User: The target is a DUF3293 domain-containing protein from Gammaproteobacteria: MSPPPALALSGALLQAFLATRYTALTPFGPVEIRIGKRHPVLERELARCGHDRWVYIGACNPRAQLLDDAHNRRRHLHFGRLLARLGRPGWSGHGLPADAAWPPEPAWLVPGLDAALAHRLALRYGQLAYVCGGRETVAELRCSGLSSP

The starting design is a 93-residue minibinder: MKFKEALRDYIEDELGRKYPGLKKEFEKLLSLLEKLDNAKSDKDKAKYFKKVLKQLKKIIKKAGGKDREIIVLYSMIRTEYDLFLAKINNIDF

Predicted complex (target, then binder):
Amino acid sequence: MSPPPALALSGALLQAFLATRYTALTPFGPVEIRIGKRHPVLERELARCGHDRWVYIGACNPRAQLLDDAHNRRRHLHFGRLLARLGRPGWSGHGLPADAAWPPEPAWLVPGLDAALAHRLALRYGQLAYVCGGRETVAELRCSGLSSP
Amino acid sequence: MKFKEALRDYIEDELGRKYPGLKKEFEKLLSLLEKLDNAKSDKDKAKYFKKVLKQLKKIIKKAGGKDREIIVLYSMIRTEYDLFLAKINNIDF
Repeated sequence: MSPPPALALSGALLQAFLATRYTALTPFGPVEIRIGKRHPVLERELARCGHDRWVYIGACNPRAQLLDDAHNRRRHLHFGRLLARLGRPGWSGHGLPADAAWPPEPAWLVPGLDAALAHRLALRYGQLAYVCGGRETVAELRCSGLSSP
Repeated sequence: MKFKEALRDYIEDELGRKYPGLKKEFEKLLSLLEKLDNAKSDKDKAKYFKKVLKQLKKIIKKAGGKDREIIVLYSMIRTEYDLFLAKINNIDF
């Protein structure tokens, strides 16, 4: 059992991450990822493409500070193009907070992204956490080590 | 195309069942997505991207303006359009 690096998150922020629906539109259809769950269709389809892991990670609202749509869209596009340059193109998606008053947050589902690179990218884009999973594993929350102000 | 097939199933199976009164609007959306997928010039691709986005805005409004699944679909296609524009204009982020 790997200890979660979630200790830097407040209780409320942690609960918000746990309650979020992480959606993406993939070549094999829409997916919805929930922390703590297995996603057998996603796992199987990734294996067919030669990947045994995935990361769900965004660039929006750095350090959990809400930015306007134009800034978040620019960050999202910048991140997507960086992922492609690194040979790890993502599938576009959105984190959907449980509180529907909060806007959907653009993010990327990235097949084959390893944990070390995911961590460095989270730091680069000021992300407090990201979600990851693999073959026969539950989706888990990983913290970057940054703090919310 | 892979994008079109996955999106057709999603629109028909989930969104269409949720909003049976918008069947014709979803059929129009699917027709526009097919035209986008078949477009051969950058000018035609931009044209059909814009038509798809306009149709999705109409659907969002007719569904009550708050359906997060349709809003997210709009946003994902808007992302593809913005990436397309950046590519054809040689714009880096």

What is the site like?

Reply: It spans target strands bearing R21, L25, S92, H94 and W108, nearby proline-rich loops, and a helical stretch with R73, L77 and R81. All structures and outcomes here are computed predictions, not measurements.

User: Each design is compared with the template, the best so far. What does the swap F3W do in binder helix 1?

Reply: It makes no real difference in silico. The binder cannot be placed reliably with either aromatic residue, so the start remains the template.

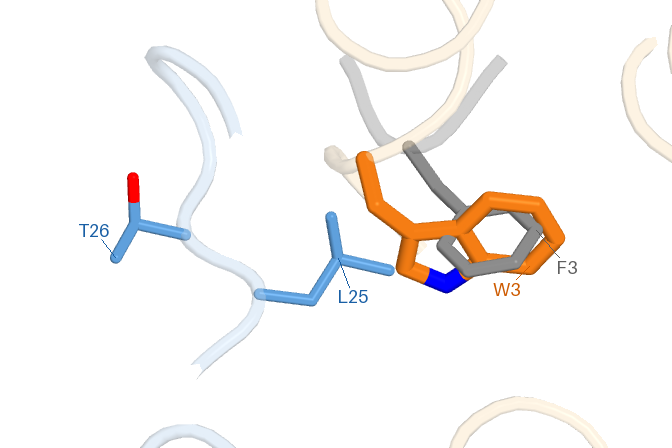
F3W near target L25 and T26, with the old side chain gray, the new one orange and target residues blue. The close-ups each come from a single predicted structure, whose polar contacts are dashed; a bond that most other predictions lack is treated as absent in the text.

User: What about K2N, M76S and A86V together?

Reply: They are predicted to stabilize the complex and become the template. A defined pose emerges, with helix 4 setting S76 against target L25 and V86 against target R81, while N2 makes no lasting contact. No single swap can take the credit.

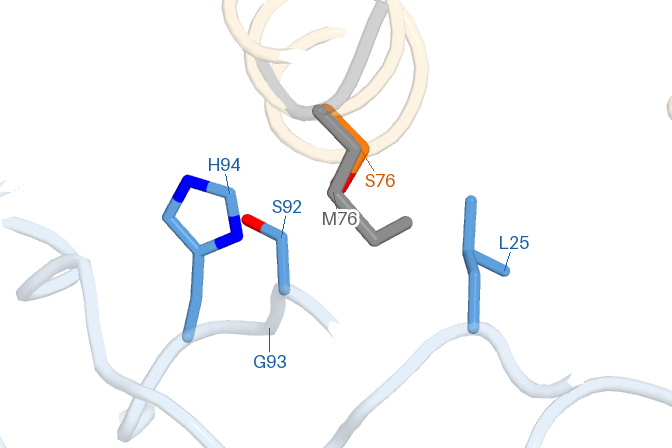
M76S with target L25, S92, G93 and H94.

User: And L83A, in helix 4?

Reply: It underperforms badly in silico. Binder L83 rests on target L77, and with alanine the pose becomes uncertain, suggesting that this hydrophobic contact needs a larger side chain.

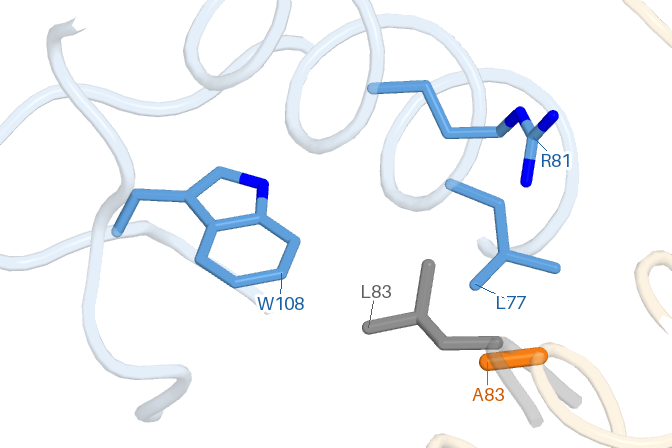
L83A with target L77, R81 and W108.

User: How do L7P, V72M and D92A fare?

Reply: The trio is predicted to weaken binding. Proline, a poor helix former, gives up position 7's contact with target L25. M72 keeps target H94 but trades P104 for L96, and A92 loses the salt bridge to target R81. Any of these could contribute.

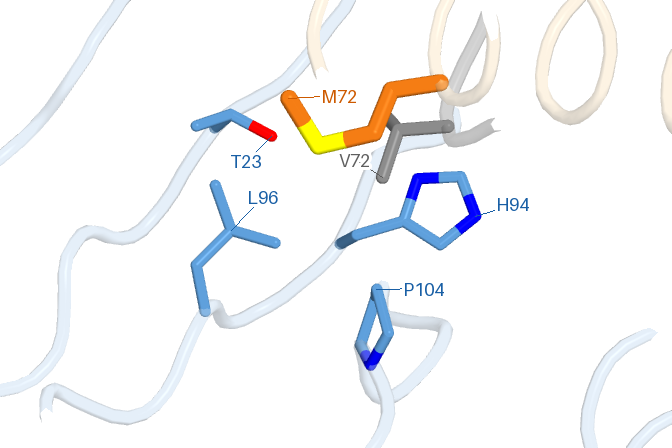
V72M with target T23, H94, L96 and P104.

User: What happens with K87L, in helix 4?

Reply: Binding is predicted to strengthen greatly, making this the template. Neither residue holds a contact with the target, but binder M1 gains target T26 and P27, and binder A6 gains P27. The effect looks indirect, perhaps through the binder's own packing.

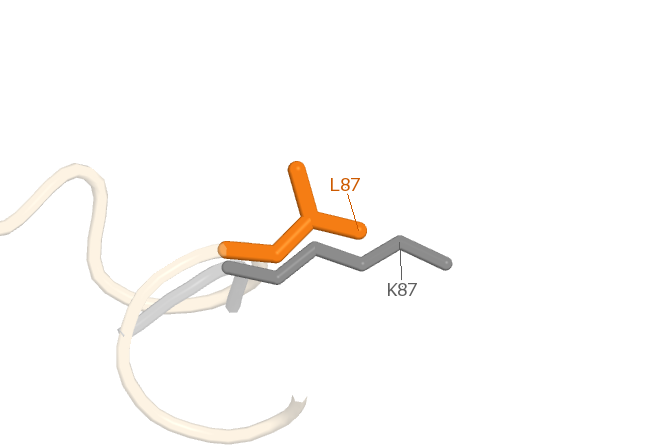
K87L, with no target residue close enough to draw.

User: Does K43E, in helix 3, change anything?

Reply: It performs about the same in silico, so the template stays. Neither side chain engages the target, which probably explains why reversing the charge is tolerated.

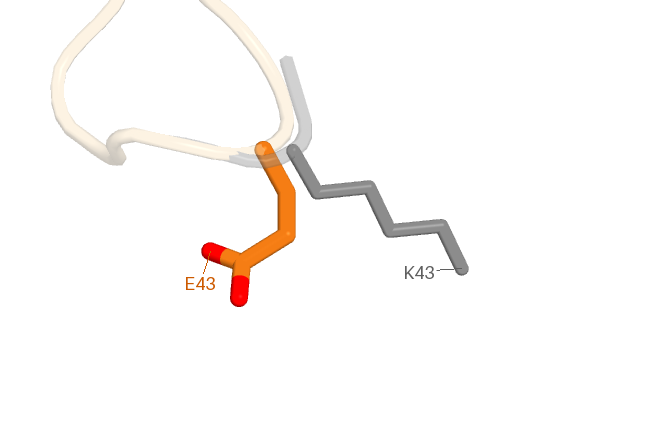
K43E, with no target residue within drawing range.

User: What about E69D, in helix 4?

Reply: It is predicted to destabilize the complex sharply. Aspartate keeps the salt bridge to target R21 and avoids the like-charged E32, so local chemistry does not explain the drop. Elsewhere contacts rearrange, with binder M1 and A6 leaving target P27.

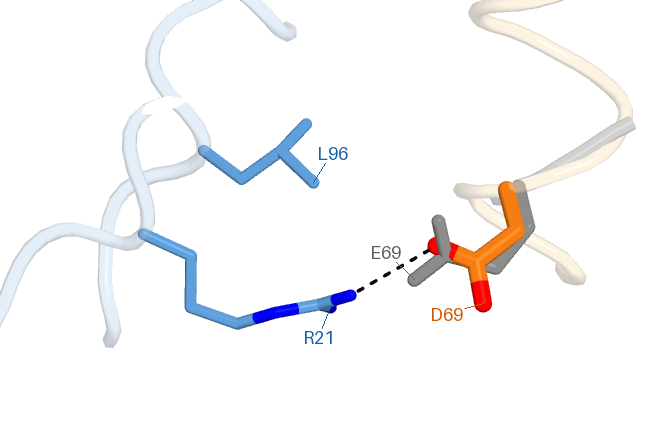
E69D with target R21 and L96.

User: And Y10M, in helix 1?

Reply: Predicted binding weakens greatly. Binder Y10 lies against target P30, a favorable pairing of rings that methionine does not replace. Binder M1 and A6 also lose contacts, so the tyrosine may steady this whole end.

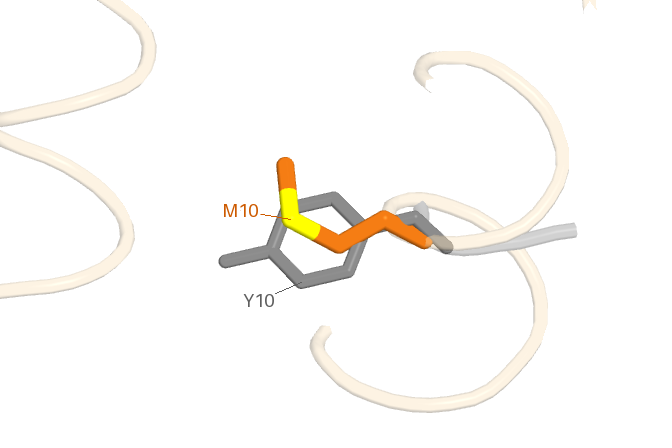
Y10M, with the old binder laid onto the new pose and no target residue close enough to draw.

User: How does R68Y do, in helix 4?

Reply: It underperforms heavily in silico. Despite the like charge of target R21 nearby, binder R68 lies along target L96 and hydrogen-bonds to the P97 backbone. Tyrosine leaves no reliable pose, perhaps lacking arginine's flexible reach.

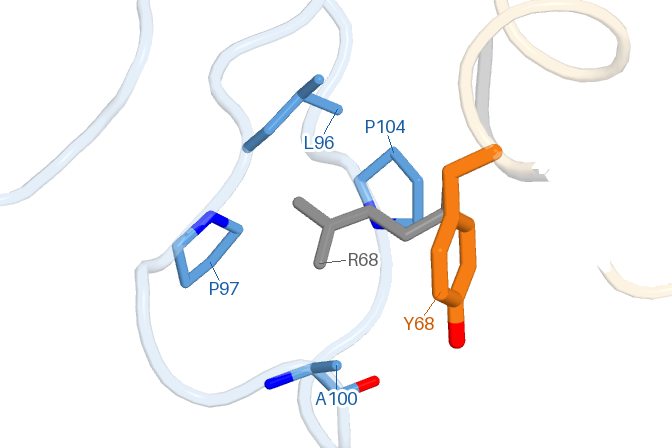
R68Y laid onto the earlier design's pose, with target L96, P97, A100 and P104.

User: What about S75Q, in the same helix?

Reply: The complex is predicted to be strongly destabilized. Glutamine keeps serine's hydrogen bond to target H94 and presses against that residue, but the pose moves and binder M1 leaves target L25, T26 and P27. The extra bulk may not fit.

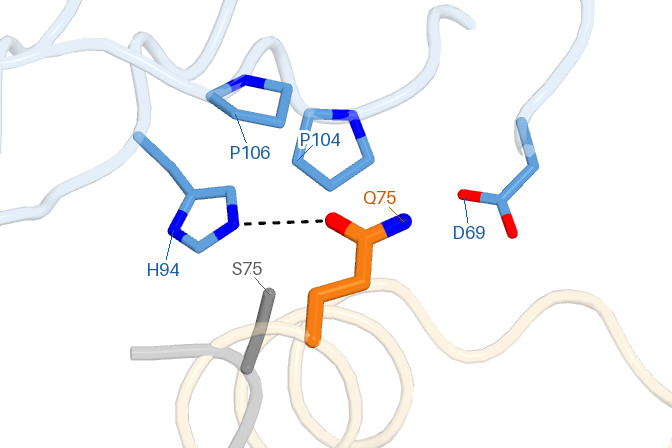
S75Q with target D69, H94, P104 and P106.

User: And E69R, T79V and I91H together?

Reply: They are predicted to weaken binding severely, and no dependable pose remains. In the template, E69 pairs with target R21, T79 meets target S92 and W108, and the I91 backbone hydrogen-bonds to target R81. Arginine facing R21 could repel, but no swap is isolated.

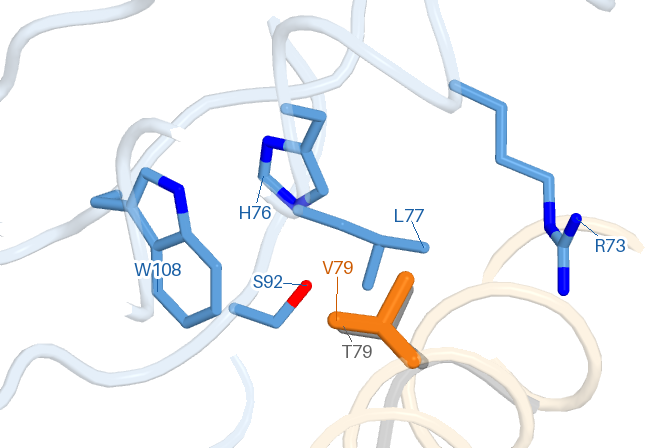
T79V with target R73, H76, L77, S92 and W108.

User: What if F3Y accompanies L83A?

Reply: The pair underperforms by a wide margin in silico. Binder F3 only grazes target L25, whereas L83 nestles against target L77 and W108. The pose becomes uncertain, as with L83A alone, making that swap the likelier cause.

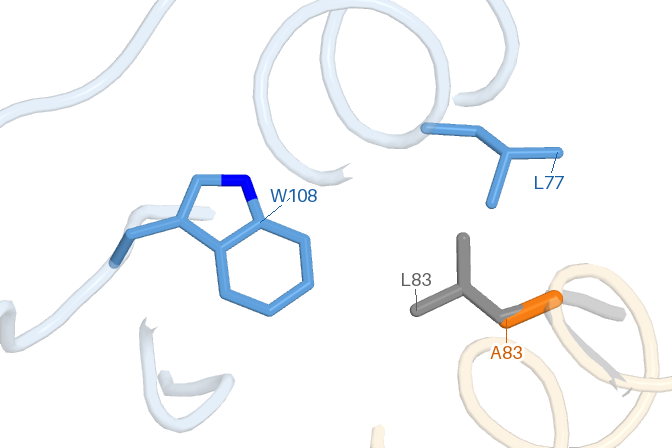
L83A with target L77 and W108.

User: What does S75G do?

Reply: It is predicted to stabilize the complex and is carried forward. The hydrogen bond to target H94 goes, but binder F3 gains target L25, V72 gains target L96, and S76 bonds to the target's S92 backbone. Given the glutamine result, a small residue may let the helix seat better.

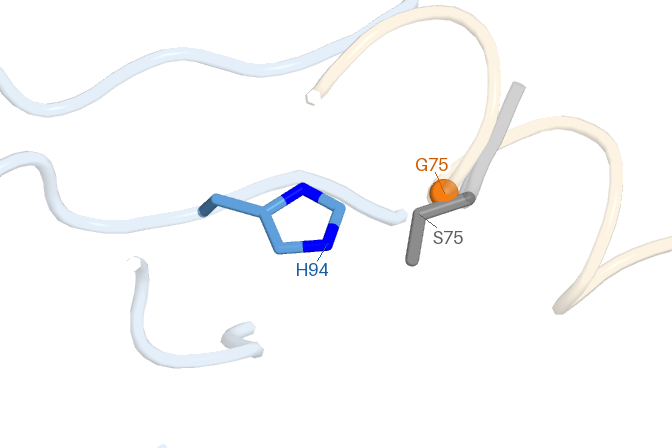
S75G with target H94.

User: How about Y74R with T79G?

Reply: A large weakening of binding is predicted. Position 74 has no lasting target contact either way, while glycine gives up most of T79's packing against target H76, S92 and W108. That gap is a plausible cause, though R74 could disturb the binder itself.

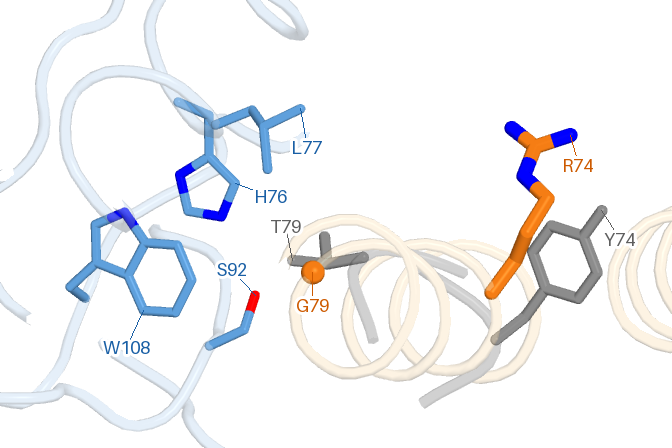
T79G and Y74R with target H76, L77, S92 and W108.

User: And E69D with E80Y?

Reply: This design outperforms the template in silico and replaces it. D69 keeps the salt bridge to target R21. Where E80 made no stable contact, Y80 lies against target L25 and S92 and hydrogen-bonds to their backbones. Since E69D alone fared badly on an earlier template, tyrosine probably drives the gain, though it is not tested alone.

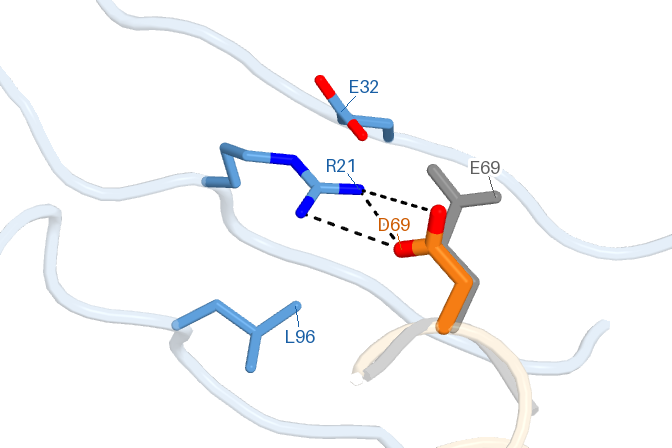
E69D with target R21, E32 and L96.

User: What do R78S, T79V and D82Q do in helix 4?

Reply: Together they are predicted to destabilize the complex greatly. S78 removes a like charge near target R73, but Q82 loses the salt bridge to it. V79 keeps its packing yet cannot make threonine's hydrogen bond to target S92. The polar losses may outweigh the relief.

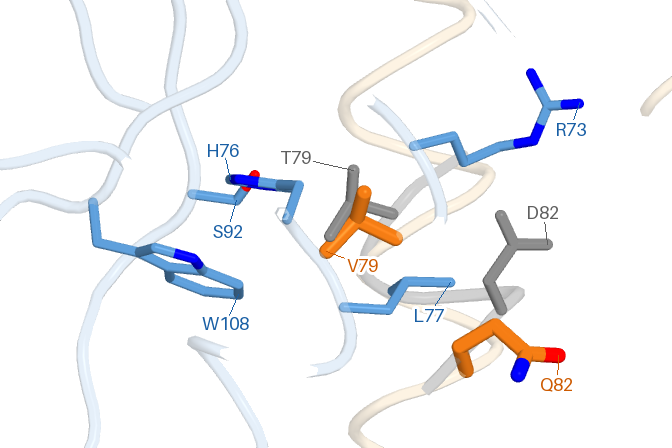
T79V and D82Q with target R73, H76, L77, S92 and W108.

User: And D82A alone?

Reply: In silico, it underperforms drastically. Alanine still touches target L77, but the salt bridge to target R73 disappears and the binder repositions. As with glutamine, the missing negative charge is the likely problem.

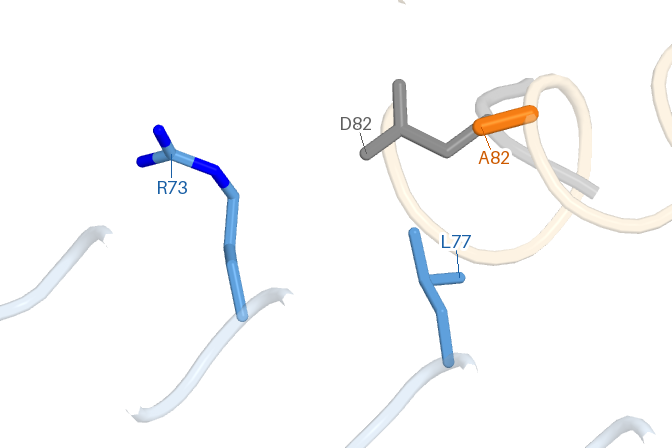
D82A with target R73 and L77.

User: What about F93V, at the binder's C-terminus?

Reply: Predicted binding is essentially unchanged, and the template stays. Valine keeps target R81 and exchanges target L77 for H78, so an aromatic ring seems unnecessary here.

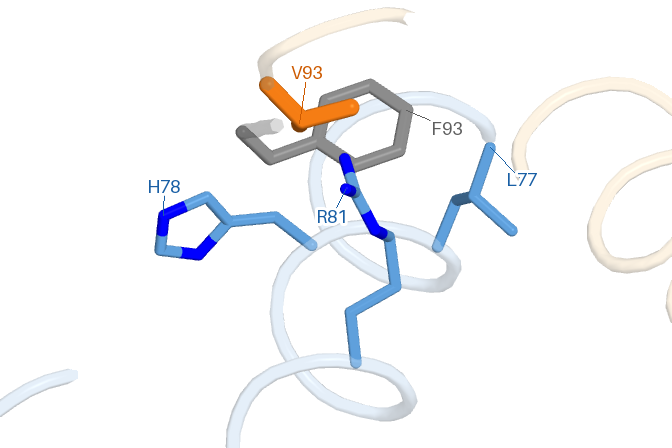
F93V with target L77, H78 and R81.

User: Which design is best overall?

Reply: The one carrying K2N, E69D, S75G, M76S, E80Y, A86V and K87L, which far outperforms the start in silico and has a confidently modelled interface: MNFKEALRDYIEDELGRKYPGLKKEFEKLLSLLEKLDNAKSDKDKAKYFKKVLKQLKKIIKKAGGKDRDIIVLYGSIRTYYDLFLVLINNIDF

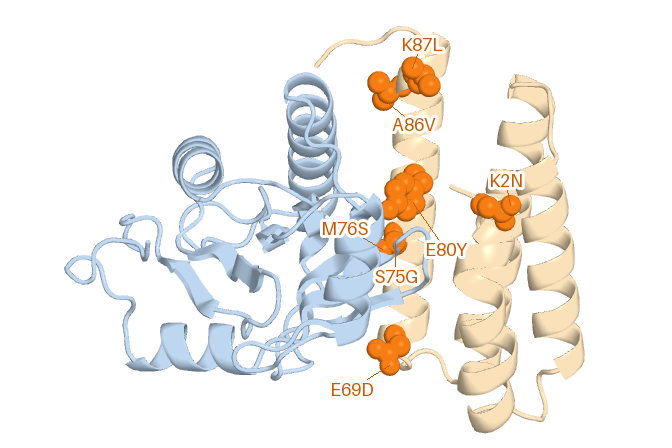
The final complex, with the target pale blue, the binder pale orange and side chains that differ from the start as orange spheres.

User: What does this target want from a binder?

Reply: The predictions favor an interface carried by binder helix 4, with helix 1 supporting it through an aromatic Y10 against target P30. Along helix 4, they favor arginine at 68 reaching the target's P97 backbone, an acid at 82 for target R73, a hydrophobic leucine at 83 against target L77, and glycine at 75 beside target H94. Leucine at 87 helps, apparently indirectly.

Combined swaps give less certain support to an acid at 69 for target R21, threonine at 79 near target S92 and W108, and serine at 76 and tyrosine at 80 around target L25 and S92.

The predictions argue against bulk at 75, shrinking 83, neutralizing 82, or removing Y10 or R68. Shortening the acid at 69 succeeds only in a design that also has G75 and Y80, while positions 43 and 93 tolerate the swaps tried.